The target was a bacterial DUF507 family protein.

Target sequence: MRLSEERIEVLAGRLADRLLDEELVDITVSERAFMDLLEVWITRDLEIEEEINEAAVARLESYSRKIEHGTSEWEALLDKAKEELARSRGYVIR

Starting minibinder sequence: DEEEEEEEKEEEKEALEELIERLERLEEKFDEAAENNPGLPAPIKAIVRRAIRALKRILEDAPSEEEYELAKLLAKFFIMILKKAIKALANQ

A model of the two together, with the target as the first chain:
């Protein structure tokens, strides 16, 4: 788990700055409120990623052949499963 | 480790390129959904075009890993906006 509230706040701030500096949004709320909304959105994005990772692991564990965790085979199959599951949800992993 | 860093940067580049392609495809779908209401969608389309240009400039400028991370979030933000806009137009 690499996620912290402090990192989310940094990312939300940088995203807000880029959106406002490039005039890609026109907000009617304070910049602080906008940043809070972005923090919620970023948190949701990471939750979806975790759900996909969990589903990918469950898929691999459902195979009748046991694949040992941490092996190169496990990692390759896990990445493939993640990409397939992400594509079905319209989500880009990473 | 230089080899590991190059691999991570290439992965970030590929992820951003995929997001930009998805955004362009969604822009096309948005155009199709908006054919019945051309005045309403123009501001959204202009903003999305500016976002795509900004993302492509970031790719051309050989960005740091931090810049890739931010660019991916920017692309995902507009993907969300376009998906919502297309759904709203389809429900009119």
């Amino acid at each position: 788990m690499r996620l912290s509230e402090e990192r989310i706040e940094v990312l939300a701030g940088r995203l807000a700055d880029r959106l406002l500096d490039e005039e890609l949004v026109d907000i009617t709320v304070s910049e602080r409120a906008f940043m809070d909304l972005l923090e919620v959105w970023i948190t949701r994005d990471l939750e979806i990623e975790e759900e996909i990772n969990e589903a990918a692991v469950a898929r691999l564990e459902s195979y009748s052949r046991k694949i040992e965790h941490g092996t190169s085979e496990w990692e390759a199959l896990l990445d493939k499963a993640k990409e397939e599951l992400a594509r079905s949800r319209g989500y880009v992993i990473r | 480790d230089e080899e590991e860093e190059e691999e991570e940067k290439e992965e970030e580049k590929e992820a951003l390129e995929e997001l930009i392609e998805r955004l362009e495809r969604l822009e096309e779908k948005f155009d199709e959904a908006a054919e019945n209401n051309p005045g309403l969608p123009a501001p959204i389309k202009a903003i999305v075009r500016r976002a795509i240009r900004a993302l492509k400039r970031i790719l051309e400028d050989a960005p740091s890993e931090e810049e890739y991370e931010l660019a991916k979030l920017l692309a995902k933000f507009f993907i969300m906006i376009l998906k919502k806009a297309i759904k709203a137009l389809a429900n009119q």

All structures and binding outcomes described here are computational predictions, and none has been measured.

The first mutant changed binder Leu70 to Gln, and its predicted interface was worse than that of the starting design. Leu70, in helix 3, had rested against target Arg14 and Leu15, whereas the mutant could not be placed reliably on the target. A polar amide was probably a poor partner for a leucine and the aliphatic stem of an arginine.

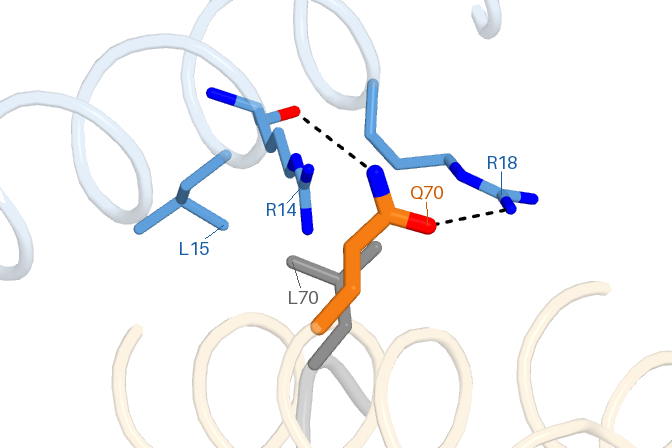
Binder Leu70 to Gln beside target Arg14, Leu15 and Arg18, with the old side chain in gray, the new one in orange and target residues in blue. Here and below, any dashes link polar atoms that lie close in one sampled model; the text follows the consensus of the predictions, so the two can differ.

Calculations indicated that mutating binder Leu70 to Trp disfavored complex formation. No dependable arrangement replaced the packing against target Arg14 and Leu15. Since tryptophan is largely nonpolar, this suggested that size mattered here as well as polarity.

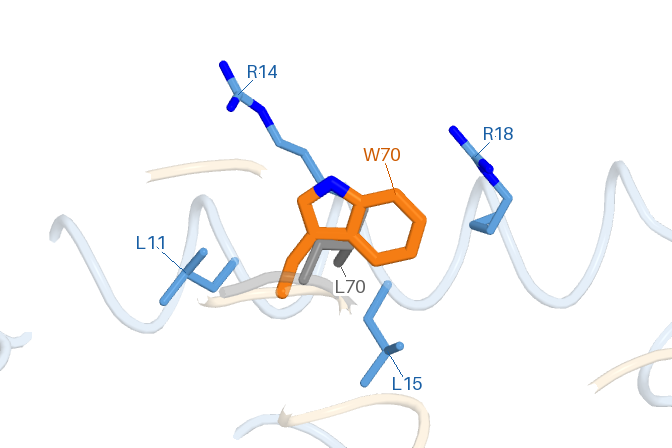
Binder Leu70 to Trp, with target Leu11, Arg14, Leu15 and Arg18.

In models of the complex, the Glu18 to Gln mutant bound about as favorably as the running best, still the starting design. Neither side chain at this position in binder helix 1 held a steady contact with the target, which may explain why removing the charge mattered little. The mutation was not kept.

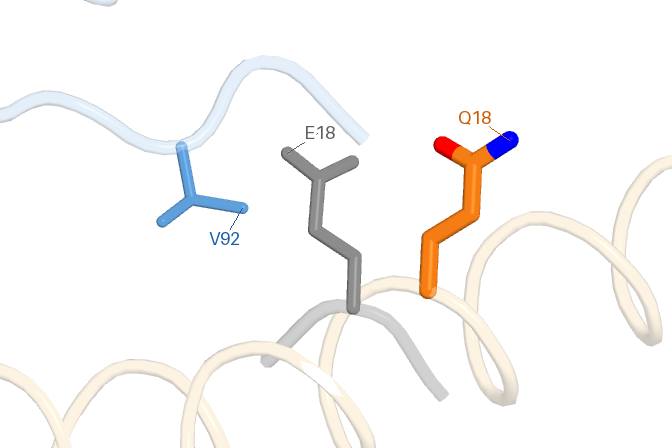
Binder Glu18 to Gln, with target Val92.

Compared with the running best, a mutant combining Glu69 to Gln, Leu73 to His and Phe78 to Trp ranked far lower for predicted binding. In binder helix 3, Glu69 had formed a salt bridge with target Arg7 and touched Leu11, Leu73 had met target Leu11 and Ile42, and Phe78 had covered target Leu19 and Leu24. The mutant had no well-defined binding mode. Lost charge, polarity in a hydrophobic patch and added bulk were all plausible causes, but could not be separated.

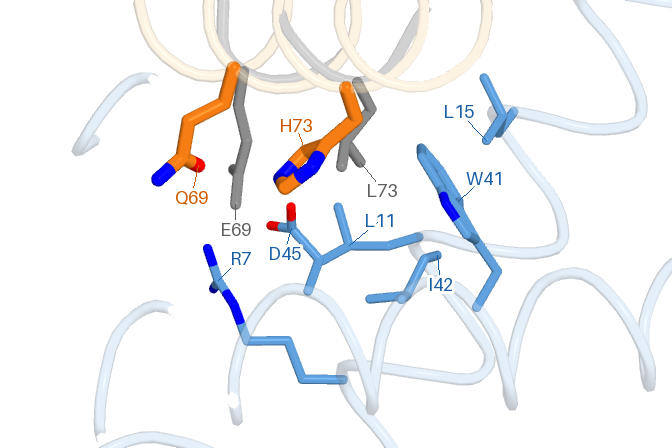
Binder Leu73 to His and Glu69 to Gln, overlaid on the earlier design's pose near target Arg7, Leu11 and Ile42.

With binder Glu14 to Gly, Arg22 to Val and Lys76 to Val, the complex was predicted to weaken greatly. In helix 1, Glu14 had made no steady contact and Arg22 had only grazed target Gly90 and Val92. Lys76, in helix 3, had lain against target Trp41 and paired with Asp45. The mutant's placement was uncertain, perhaps because that salt bridge was gone, or because glycine and valine are poorer helix formers than the residues they replaced.

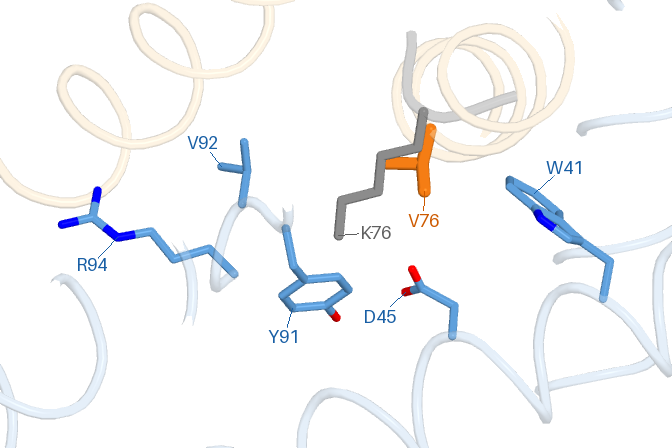
Binder Lys76 to Val, superimposed on the earlier design's pose beside target Trp41, Asp45 and Tyr91.

The upshot for the Ala54 to Val mutant was better predicted binding, and it became the running best. The alanine in binder helix 2 had made no lasting contact, but valine reached target Glu22, presumably laying its extra methyl groups against the nonpolar part of that residue. Elsewhere, binder Arg50 gained a salt bridge with target Glu23 and packing against Leu24. These gains apparently outweighed a new approach of binder Arg57 to the like-charged target Arg18.

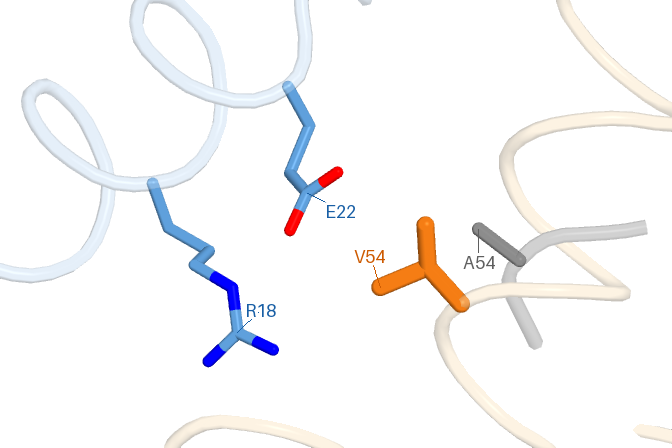
Binder Ala54 to Val, with target Arg18 and Glu22.

For binder Glu12 to Ser, Leu73 to Val and Phe77 to Tyr together, the predicted interface was far worse than that of the running best. Glu12, in helix 1, had only brushed target Arg94. In helix 3, however, Leu73 had engaged target Leu11 and Ile42, and Phe77 had sat among target Leu19, Val25, Leu38 and Trp41. No reliable complex emerged. Valine may have been too short, and the tyrosine hydroxyl may have lacked a partner in such nonpolar surroundings.

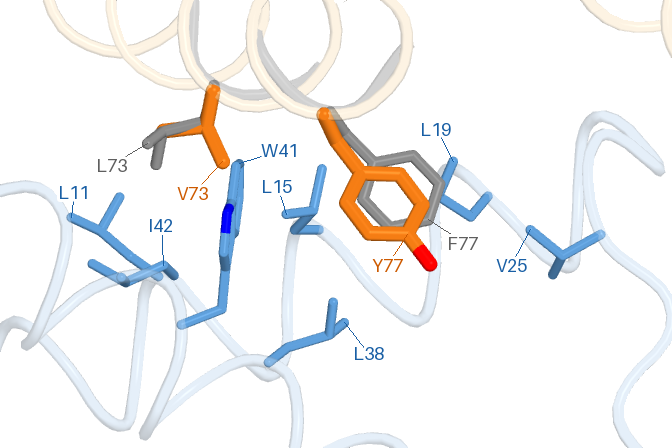
Binder Phe77 to Tyr and Leu73 to Val, overlaid on the earlier design's pose among target Leu11, Leu19, Val25, Leu38, Trp41 and Ile42.

Calculations indicated that combining binder Ala46 to Ile, Glu66 to Ser, Leu73 to Phe and Lys76 to Arg favored complex formation, and all four were carried forward. Phe73 kept the contacts with target Leu11 and Ile42 and extended to Trp41, Asp45 and Leu46. Arg76 preserved the packing on target Trp41 and the salt bridge with Asp45, while adding hydrogen bonds to Tyr91 and the backbone of Val92.

Binder Ser66 gave up a salt bridge with target Arg14, and position 46, in helix 2, stayed out of steady contact. Binder Leu19 lost target Val92, binder Arg50 lost its salt bridge with target Glu23, and binder Arg57 was no longer close to target Arg18. The broad aromatic ring and the guanidinium group, with its several hydrogen bond donors, were plausible contributors, although no mutation could be credited alone.

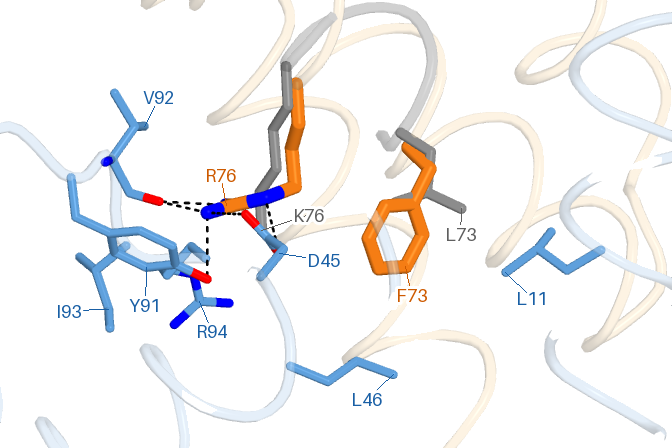
Binder Lys76 to Arg and Leu73 to Phe, with target Leu11, Asp45, Leu46, Tyr91 and Val92.

When modelled with the target, the Leu19 to Ile mutant bound about as well as the running best and was not retained. This leucine in binder helix 1 had by then settled against target Arg94, while its isomer made no steady contact. That packing therefore seemed to contribute little.

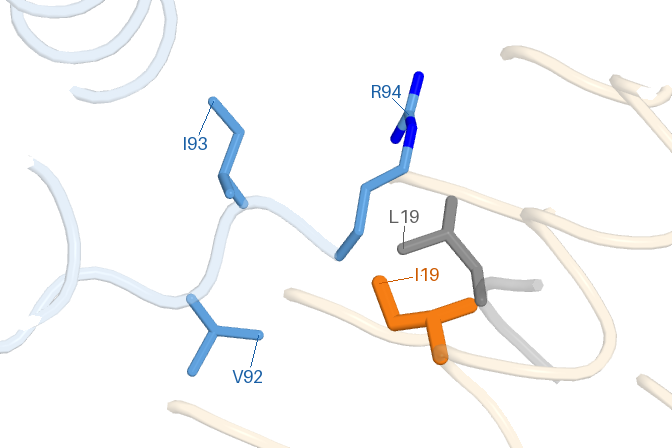
Binder Leu19 to Ile, with target Val92, Ile93 and Arg94.

Set against the running best, the Leu70 to Val mutant ranked higher for predicted binding and took its place. Binder Val70 still met target Leu11 and Arg14 but no longer reached Leu15. Binder Ile58 gained packing against target Arg18, and binder Glu69 paired with target Arg2, although binder Lys72 also came near that positive charge. A smaller nonpolar residue may have let the surfaces settle together, consistent with the poorer results for glutamine and tryptophan.

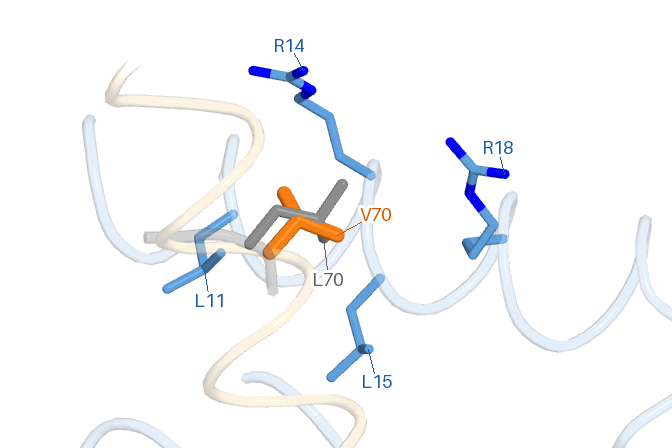
Binder Leu70 to Val, with target Leu11, Arg14, Leu15 and Arg18.

Following binder Glu11 to Arg, Ser66 to Lys and Leu74 to Lys, the complex was expected to be much weaker. Glu11, in helix 1, had lightly touched target Arg94. In helix 3, Ser66 had hydrogen bonded to target Arg14, and Leu74 had nestled among target Leu15, Arg18, Leu19 and Leu24. The mutant could not be positioned with confidence. Each mutation brought positive charge toward a target arginine, and burying a lysine among leucines was probably costly too.

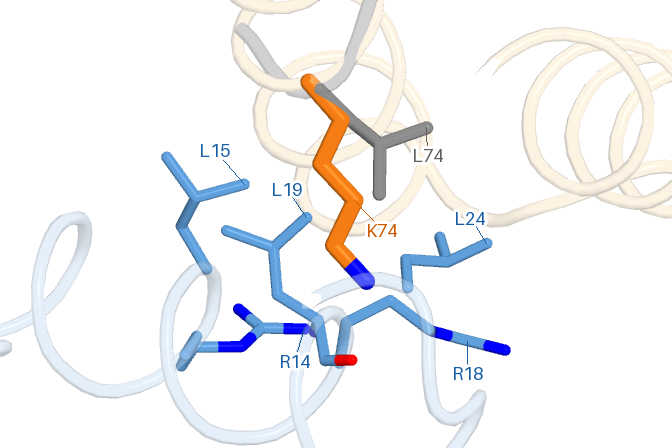
Binder Leu74 to Lys, superimposed on the earlier design's pose among target Leu15, Arg18, Leu19 and Leu24.

For the Ile44 to Phe mutant, the result was far worse predicted binding. Neither residue at this site in binder helix 2 made steady contact with the target, so direct contacts did not explain the loss. Binder Phe78 nevertheless parted from target Leu19, and binder Glu69 and Lys72 from target Arg2. The larger ring may have disturbed the packing of the binder's own helices.

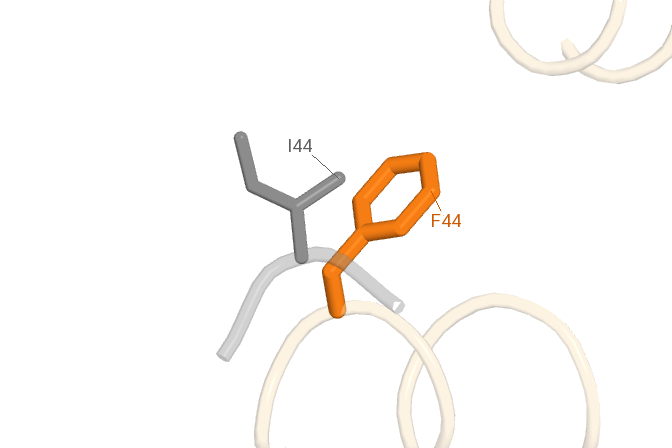
Binder Ile44 to Phe, with no target residue near enough to be drawn.

The predicted interface for binder Ala15 to Glu was far worse than that of the running best. Ala15, in helix 1, had only just reached target Arg94, and the mutant yielded no trustworthy complex. So slight a contact did not account for the effect, particularly as glutamate could in principle pair with arginine. There may have been too little room for a longer, charged side chain.

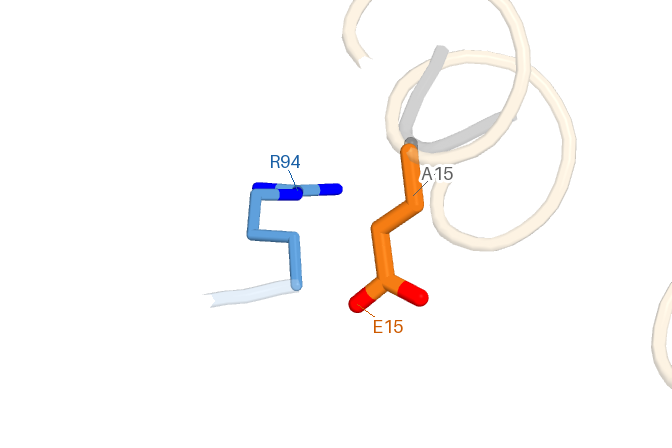
Binder Ala15 to Glu, overlaid on the earlier design's pose beside target Arg94.

Calculations indicated that binder Lys83 to Ser was roughly neutral toward complex formation, and the running best stood. The lysine, late in helix 3, had skimmed target Gly90 and Val92, whereas serine made no persistent contact. The position appeared to be peripheral.

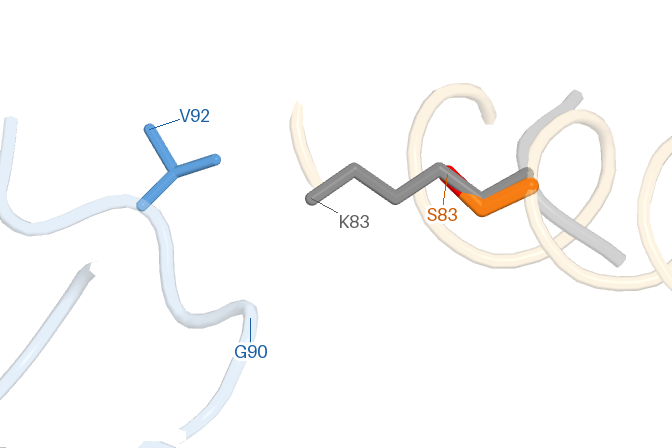
Binder Lys83 to Ser, with target Gly90 and Val92.

In the modelled complex, a mutant carrying Glu12 to Leu, Asp31 to Asn and Glu69 to Ile bound more favorably and became the running best. Binder Ile69 gave up the salt bridge with target Arg2, kept its contact with Leu11 and added Met1. Binder Lys72 also met target Met1 and left the vicinity of Arg2. In binder helix 1, Leu12 grazed target Met1, while position 31 still made no steady contact. Nonpolar packing and reduced repulsion may together have repaid the lost ion pair, but the individual contributions were unresolved.

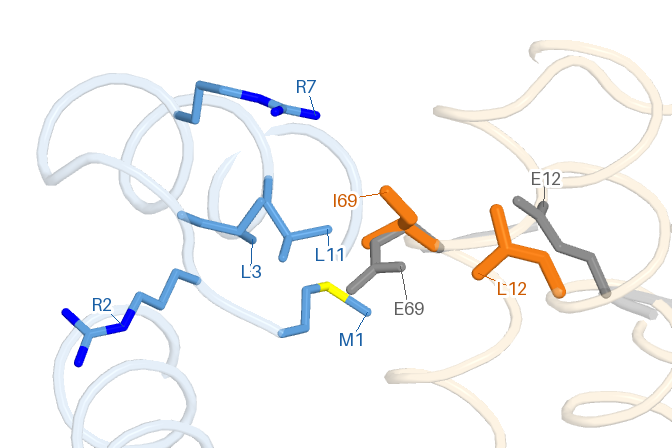
Binder Glu69 to Ile and Glu12 to Leu, with target Met1, Arg2 and Leu11.

Relative to the running best, the Phe73 to Val mutant ranked far lower for computed binding. The binder's ring had spanned target Leu11, Trp41, Ile42, Asp45 and Leu46, and without it no convincing binding mode was found. This single mutation isolated the importance of position 73, where valine was presumably too small to fill the space.

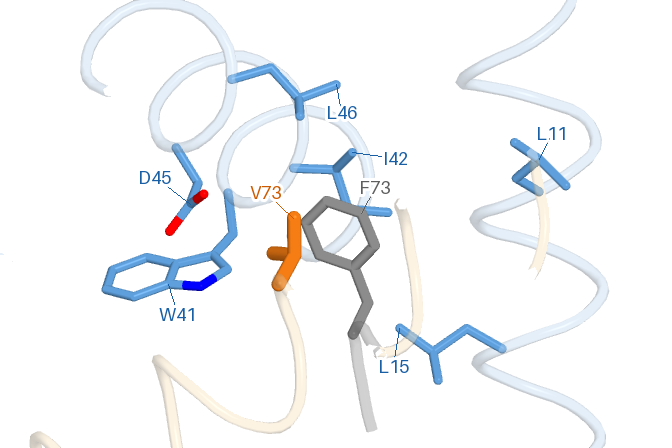
Binder Phe73 to Val, with target Leu11, Trp41, Ile42, Asp45 and Leu46.

With binder Lys83 to Asp, the complex was predicted to remain about as stable as before, and the mutation was not adopted. The faint contacts with target Gly90 and Val92 disappeared, and binder Leu74 lost target Leu24. Tolerance of a reversed charge supported the view that this lysine contributed little.

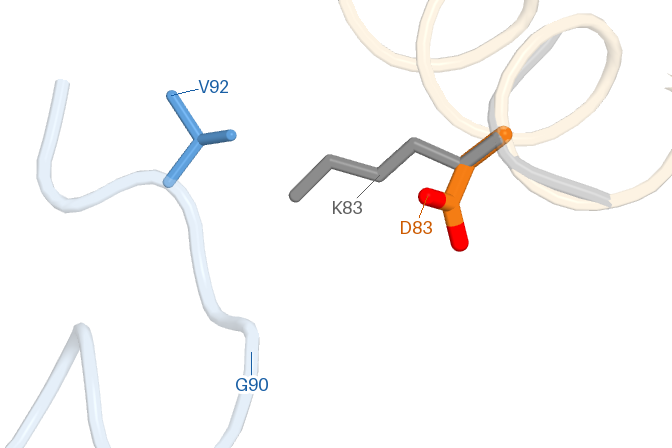
Binder Lys83 to Asp, with target Gly90 and Val92.

The outcome for binder Glu14 to Asp, Arg57 to Tyr and Lys83 to Gln together was much poorer predicted binding. Arg57, in helix 2, had formed a salt bridge with target Glu22 despite lying near Arg18, whereas tyrosine held neither. Binder Asp14 lost a marginal contact with target Arg94, and binder Ile69 and Lys72 lost target Met1. A hydrogen bond from binder Gln83 to the backbone of target Gly90, and packing of binder Ile79 on target Val92, did not compensate. Since position 83 had tolerated other changes, the lost salt bridge was a plausible, though unisolated, cause.

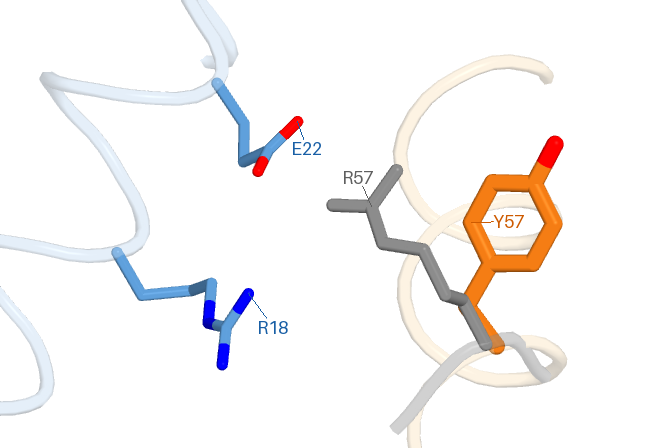
Binder Arg57 to Tyr, with target Arg18 and Glu22.

The best design overall combined Glu12 to Leu, Asp31 to Asn, Ala46 to Ile, Ala54 to Val, Glu66 to Ser, Glu69 to Ile, Leu70 to Val, Leu73 to Phe and Lys76 to Arg. It ranked far above the starting design for predicted binding, and its interface was modelled with confidence.

Final sequence: DEEEEEEEKEELKEALEELIERLERLEEKFNEAAENNPGLPAPIKIIVRRAIRVLKRILEDAPSESEYIVAKFLARFFIMILKKAIKALANQ

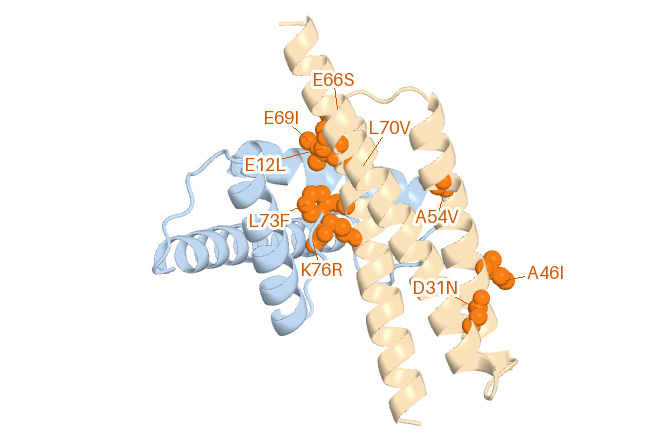
The whole final complex, with the target in pale blue, the binder in pale orange and side chains that differ from the start as orange spheres.

Taken together, the predictions favored a binder whose helix 3 presented a hydrophobic face to the target's helices. Its center comprised Phe73 against target Leu11, Trp41, Ile42 and Leu46, Phe77 against target Leu19, Val25, Leu38 and Trp41, and Leu74 and Phe78 against target Leu19 and Leu24, with binder Met80 also on target Trp41. Beside these, the preferred design had a compact nonpolar residue at binder position 70, an aliphatic one at 69 toward target Met1, and an arginine at 76 linking target Asp45 with Tyr91 and the nearby backbone. Helix 2 supported this face, with Ile47, Arg50 and Ala51 around target Leu24, and the nonpolar Val54 and positive Arg57 at target Glu22.

The predictions disfavored a polar or very bulky residue at binder position 70, a small one at 73, glutamate at 15 and phenylalanine at 44, even though the last two sites had little or no contact with the target. Less certainly, because the mutations came in groups, they argued against adding polarity or charge to the hydrophobic center and against removing the positive side chains at 57 and 76.